Designing a minibinder for a bacterial dihydrofolate reductase

The surface covered on this bacterial dihydrofolate reductase consisted of one helix and the strand and loops beside it. Aromatic and aliphatic side chains ran along the helix, with charged residues around them. A three-helix minibinder of 64 residues lay across this patch.

Target sequence: MLYSFVVAVASNGVIGRDNAVPWKIPEDMAFFKRVTMGKPMVMGRRTWDSIGHPLPGRTSIVVTTQREWPAPDGVLVAHSLKEARFFSELAGTVHGVDETSIIGGAEIFREALPFTNRIYFTEVHADIEGDVLFPAFDRSEWVESFREDCKASGDNPHDYSFVILERATALAE

Starting binder: MSDEDEDEFMERIKRAAKELLKKKGVKDPKSREKLLHMFVEIARKFLNGDDDAPEYLKKFRKLQ

Modelled complex:
């Protein structure tokens, strides 16, 4: 199973504030949908609460330590990333897919980084106030395989870039 | 993992497999039951520390 992150990160490293994404970029929402469609999605319980509903065409795998968390129909509950990886293999087998999207939050990204080989990294070109940061990682271990630079438009005041990072050791194989 | 944790994991696996097969539209009851049984047995291997358990799922997926 290929594990990939899907995340938008401000210039100052912020990915969230008060359990929400602190910007609205419709083009990034469309990119997220395109990248995640048909794939298992691994997320923490707070990220699930922020989305609030199952996303069509995708299988949600929610990681929580709450043993009695009342999972909605069609949501898979994992109590660890080890379990979430097994559920990803199960869902991938049923749907015929070999990639799983990891969509946050910060704790899930940090724990999953050692086994993740691709990041769909949207750069939001602004310093944004927030209390949730993307985890530190060694950028030299990653190769930029794609970049598209985009201008602010509509009600979005921020320039942004779609970037794909690939772990260098995975490319050498 | 305690015996109660293992039983709870197996129940979550059974529920997950049934929901995934229902959403995929596997309508033949015999095929659905065979797939469910296979997933349950692979999950039991995973619980028992068989490091190859995820690879059985991956191999099955590649034959699709």
């Amino acid at each position: 199973m290929l594990y990939s992150f899907v995340v938008a990160v401000a210039s100052n490293g912020v990915i969230g504030r008060d359990n929400a994404v602190p910007w609205k970029i419709p083009e990034d929402m469309a990119f997220f949908k395109r990248v995640t469609m048909g794939k298992p999605m691994v997320m923490g319980r707070r990220t699930w609460d922020s989305i609030g509903h199952p996303l069509p065409g995708r299988t949600s795998i929610v990681v929580t330590t709450q043993r009695e968390w009342p999972a909605p129909d069609g949501v898979l509950v994992a109590h660890s990333l080890k379990e979430a990886r097994f559920f990803s293999e199960l869902a991938g087998t049923v749907h015929g897919v070999d990639e799983t999207s990891i969509i946050g939050g910060a704790e899930i990204f940090r724990e999953a980084l050692p086994f993740t080989n691709r990041i769909y990294f949207t750069e939001v070109h602004a310093d944004i106030e927030g209390d949730v940061l993307f985890p530190a990682f060694d950028r030299s271990e990653w190769v930029e395989s794609f970049r598209e630079d985009c201008k602010a438009s509509g009600d979005n005041p921020h320039d942004y870039s779609f970037v794909i990072l690939e772990r260098a050791t995975a490319l050498a194989e | 993992m305690s015996d109660e944790d293992e039983d709870e994991f197996m129940e979550r696996i059974k529920r997950a497999a049934k929901e995934l097969l229902k959403k995929k539209g596997v309508k033949d009851p015999k095929s659905r039951e065979k797939l469910l049984h296979m997933f349950v047995e692979i999950a039991r291997k995973f619980l028992n520390g068989d490091d190859d358990a995820p690879e059985y799922l991956k191999k099955f997926r590649k034959l699709q």

None of these binders was made or assayed, so all structures and binding effects are predictions. Each design was built from, and compared with, the best one so far, called the template. Mutations were always in the binder.

The first design had glutamate in place of Arg12 in helix 1 and glycine in place of Ala43 in helix 2. Predicted binding was greatly reduced, and no reliable pose emerged. Arg12 had formed a salt bridge with target Glu83 and a hydrogen bond to the Val77 backbone, while Ala43 had touched target Phe86. Charge repulsion and a loosened helix were both plausible causes.

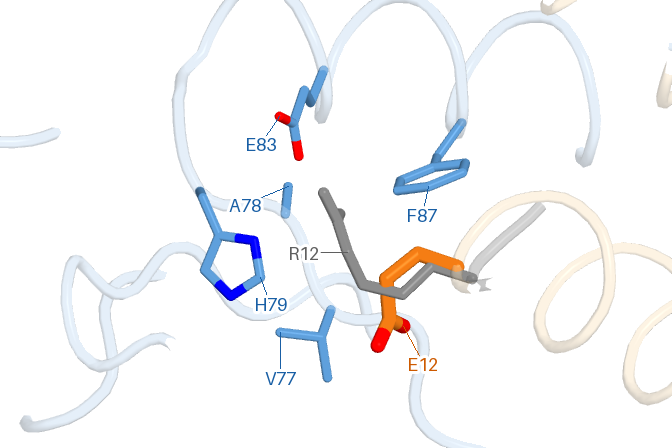
Glutamate in place of Arg12 near target Val77, His79 and Glu83, with the old side chain gray, the new one orange and target residues blue. Each close-up shows one of several predicted models, with close polar atoms joined by dashes; the description keeps to bonds found in a majority of the models.

Valine in place of Phe39 in helix 2, with aspartate in place of Leu57 in helix 3, underperformed in silico. Phe39 had covered target Leu90, Thr93 and Val94, but valine reached only Leu90. Aspartate kept none of the leucine's contacts with target Phe86, Glu89 and Thr93. Both mutations removed hydrophobic surface, and either could have been responsible.

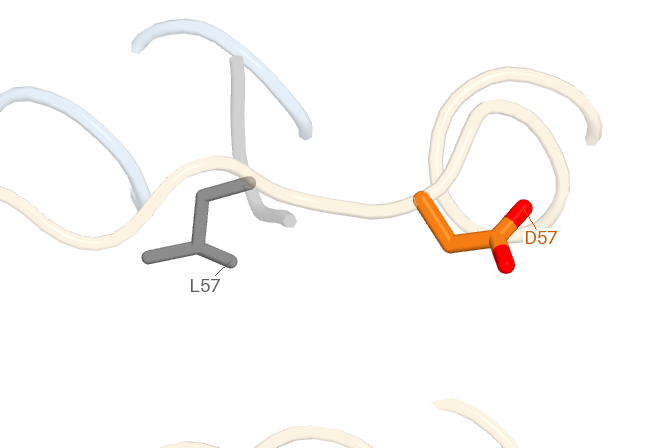
Aspartate in place of Leu57, with the old binder overlaid on the new pose.

Lysine in place of Phe9 in helix 1 and valine in place of Arg61 in helix 3 gave a design predicted to bind far worse. Phe9 had rested against target Glu83, and Arg61 had paired with target Glu89 and Asp98. Without a dependable pose, the loss could not be traced to either mutation.

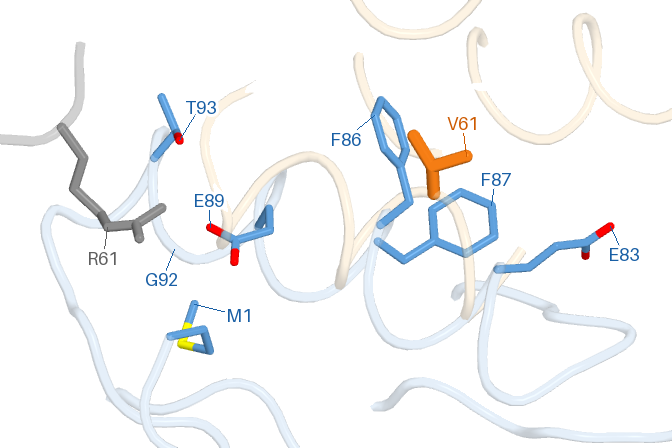
Valine in place of Arg61, overlaid on the earlier pose near target Glu89, Gly92 and Thr93.

With histidine in place of Glu8 in helix 1, predicted binding was essentially unchanged and the template was kept. Both side chains only grazed target Arg67 and His79, as expected at the rim of an interface.

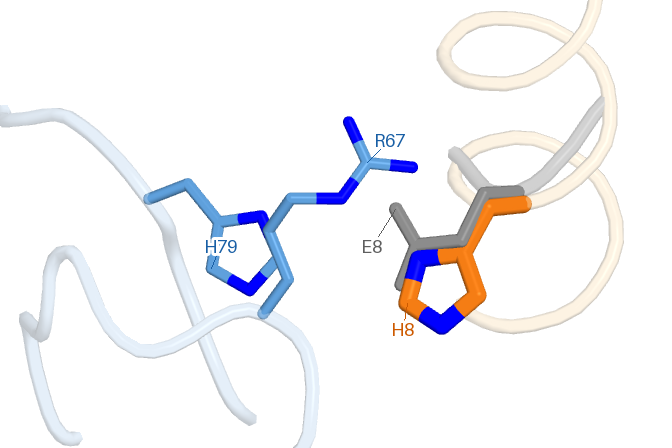
Histidine in place of Glu8 beside target Arg67 and His79.

Tyrosine in place of Phe39 reduced predicted binding. The ring still met target Leu90 and Val94 but left Thr93, and binder Arg61 lost its salt bridge to target Glu89. The added hydroxyl may have fitted poorly on this largely nonpolar patch.

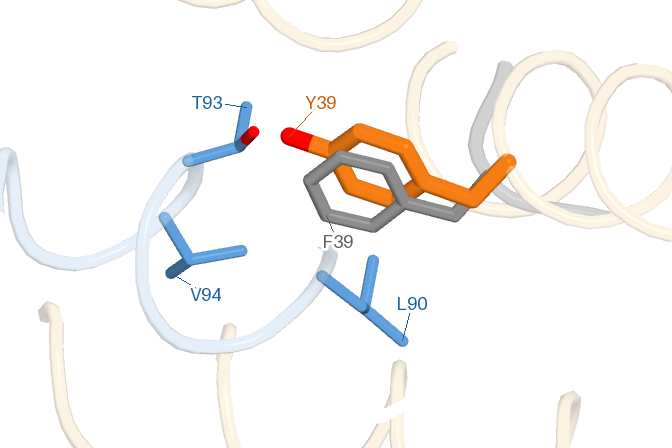
Tyrosine in place of Phe39 near target Leu90, Thr93 and Val94.

Next came tyrosine in place of Leu20 and isoleucine in place of Leu21, both in helix 1. The design underperformed badly in silico and had no trustworthy pose. Leu20 had nestled among target Thr59, Leu90, Ala91 and Val94, whereas Leu21 only brushed Val94. Crowding by the larger ring was a reasonable guess, though it was not tested alone.

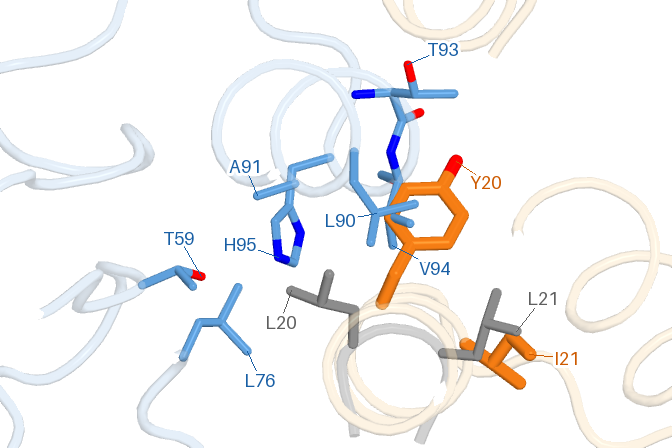
Tyrosine and isoleucine in place of Leu20 and Leu21, overlaid on the earlier pose near target Leu90, Ala91 and Val94.

Isoleucine in place of Leu21, now with tryptophan in place of Phe39, was predicted to bind worse. Tryptophan kept the phenylalanine's partners, isoleucine made no lasting contact, and binder Ala16 left target Phe87. These small shifts did not clearly explain the result.

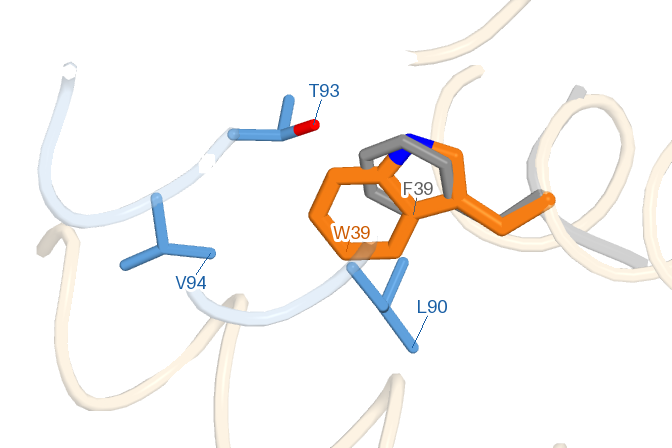
Tryptophan in place of Phe39 near target Leu90, Thr93 and Val94.

Serine in place of Arg12 reduced predicted binding and left the pose uncertain. Short and uncharged, serine presumably could neither pair with target Glu83 nor reach the Val77 backbone.

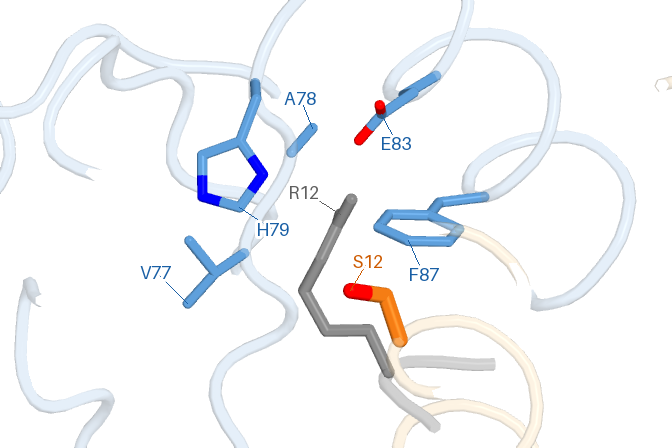
Serine in place of Arg12 near target Val77, His79 and Glu83.

Alanine in place of Lys24 in helix 1, together with proline in place of Arg61, left predicted binding about the same, so neither was kept. Alanine only skimmed target Val94, where lysine had packed, and proline gave up the arginine's salt bridges and hydrogen bonds. New hydrogen bonds, from binder Arg12 to target His79 and from the Leu20 backbone to target His95, may have compensated.

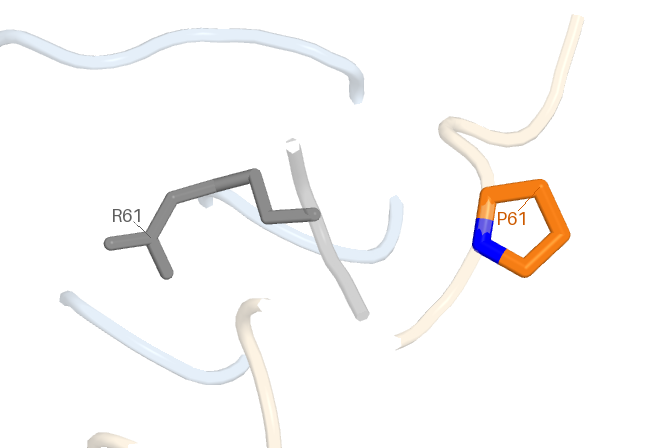
Proline in place of Arg61, with the old binder overlaid on the new pose.

Phenylalanine in place of Pro54 in helix 3 improved predicted binding, and this design became the template. Proline had touched only target Glu89, while the ring also lay against Arg85 and Phe86. It probably buried more of the target helix, since an aromatic ring can pack against both another ring and the stem of a charged side chain.

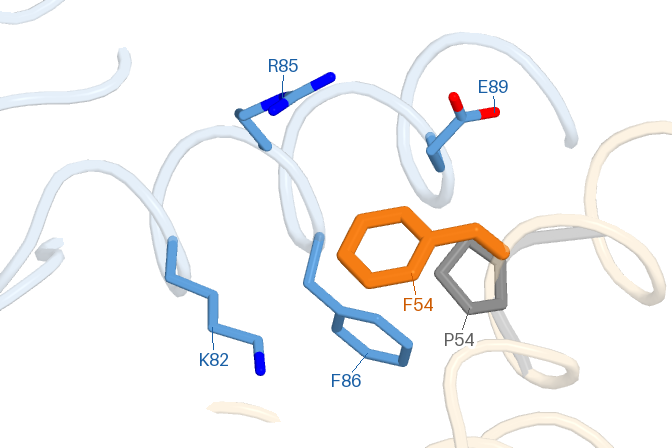
Phenylalanine in place of Pro54 near target Arg85, Phe86 and Glu89.

Lysine in place of Arg61 underperformed the new template in silico. It kept the salt bridge to target Asp98 but lost the one to Glu89, along with the hydrogen bond to Thr93. Arginine's broad guanidinium group can engage more partners at once than a single amine, which may explain the difference.

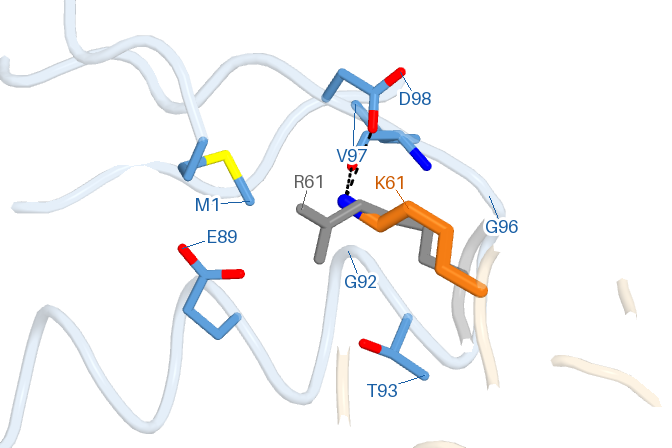
Lysine in place of Arg61 near target Glu89, Thr93 and Asp98.

With glutamine in place of Phe9 and phenylalanine in place of Arg61, predicted binding was sharply reduced. Glutamine gained a hydrogen bond to target Glu83, but the new ring at position 61 traded the salt bridges for packing on target Thr93 and Val94. Binder Arg12 also lost its bond to the target Val77 backbone. The two mutations' shares remained unknown.

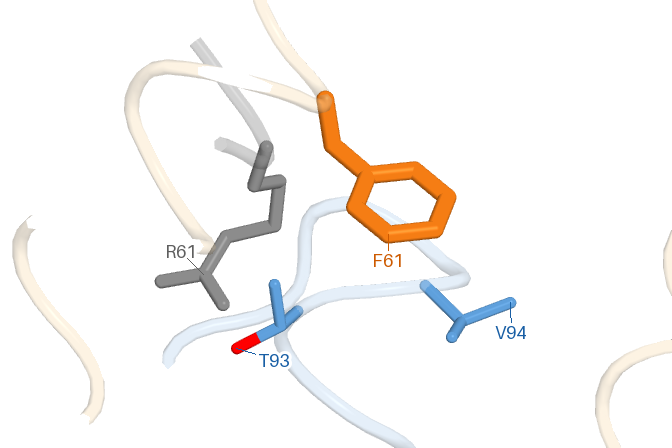
Phenylalanine in place of Arg61 near target Thr93 and Val94, with the old binder overlaid on the new pose.

The design with lysine in place of Arg12 was predicted to bind worse. Lysine preserved the bonds to target Val77, His79 and Glu83 but no longer packed against His79, and binder Leu57 slipped off target Phe86. Arginine's shape seemed to matter as well as its charge.

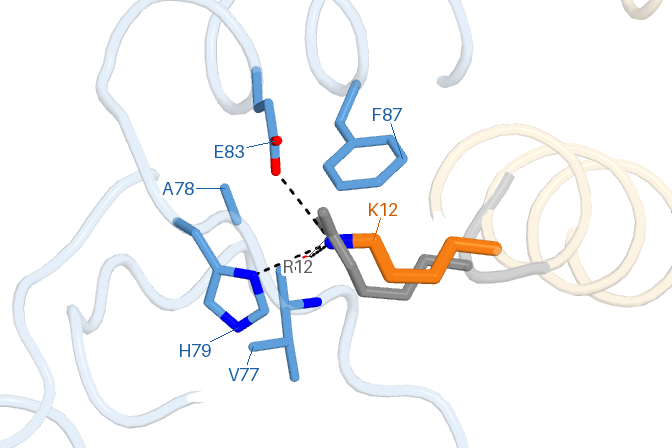
Lysine in place of Arg12 near target Val77, His79 and Glu83.

Proline in place of Arg61, this time alone, reduced predicted binding. It made no stable contact, leaving the arginine's polar network unreplaced. The earlier neutral result had involved another template and a second mutation, so the cost appeared to depend on context.

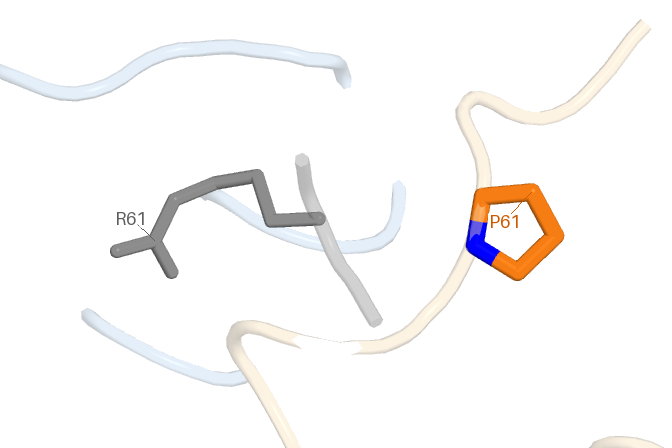
Proline alone in place of Arg61, with the old binder overlaid on the new pose.

Valine in place of Ile13 in helix 1 outperformed the template in silico and was carried forward. Valine still touched target Phe86 and Phe87, and binder Phe9 now reached both, although binder Ile42 left Phe86. Removing a methyl group may have let the neighbouring ring settle in.

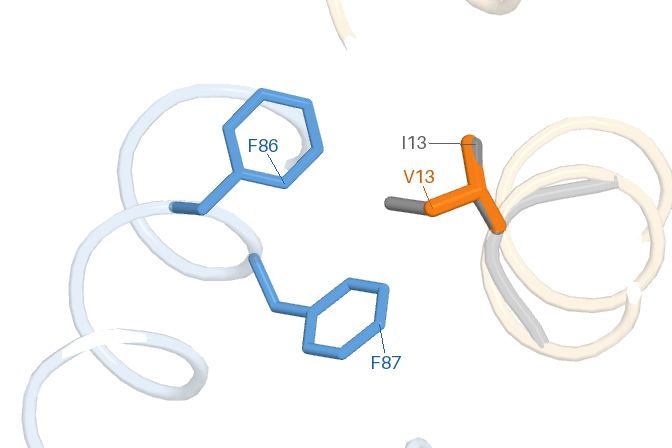
Valine in place of Ile13 against target Phe86 and Phe87.

Predicted binding improved with tyrosine in place of Glu19 in helix 1 and arginine in place of Lys58 in helix 3, and both entered the template. Glu19 had hydrogen-bonded to the target Gly74 backbone but sat near the like-charged Asp73. Tyrosine removed that pairing and packed against Gly74 and Leu76. Arginine formed a salt bridge with target Glu89, which lysine had hardly reached. Either mutation, or both, could have supplied the gain.

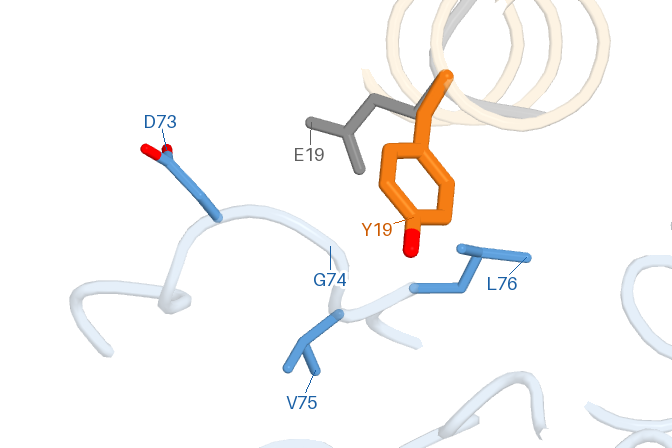
Tyrosine in place of Glu19 near target Asp73, Gly74 and Leu76.

Glutamine in place of Lys23 in helix 1 and isoleucine in place of Val26 in the following loop made no appreciable difference to predicted binding, and were not retained. Neither position held a steady contact with the target before or after.

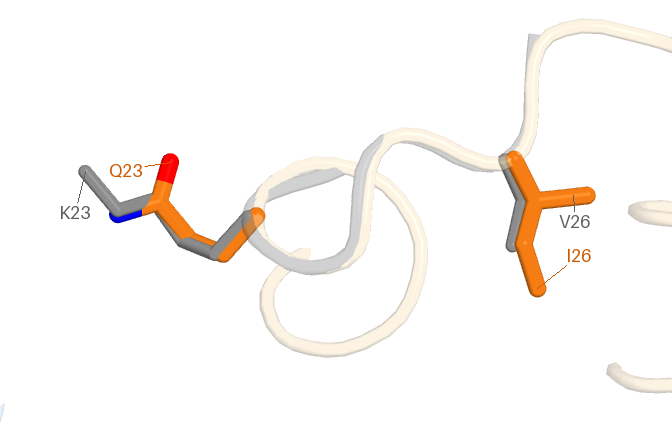
Glutamine in place of Lys23 and isoleucine in place of Val26, with no target residue close enough to draw.

The best design therefore carried Val13, Tyr19, Phe54 and Arg58, and was predicted to bind far better than the starting binder, with a confidently modelled interface.

Final binder: MSDEDEDEFMERVKRAAKYLLKKKGVKDPKSREKLLHMFVEIARKFLNGDDDAFEYLRKFRKLQ

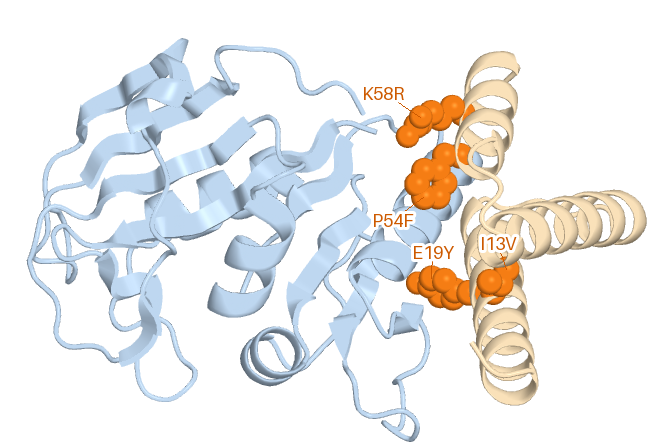
The final complex, with the target pale blue, the binder pale orange and the mutated side chains as orange spheres.

Overall, the predictions favored hydrophobic cover for target Phe86, Phe87, Leu90 and Val94. The binder supplied it with phenylalanine at positions 9, 39, 46 and 54, leucine at 20 and 57, and a compact valine at 13. At the edges, the models favored arginine at 12, facing target Glu83 and the Val77 backbone, and at 61, facing target Glu89 and Asp98. Tyr19 and Arg58 were favored as a pair, while positions 8, 23 and 26 tolerated the changes tried. The predictions argued against replacing Arg12 or Arg61, even with lysine, and against adding a hydroxyl to Phe39. Less certainly, because these mutations came in pairs, they also disfavored resizing residue 39, enlarging residue 20, or putting polar side chains at 9 or 57.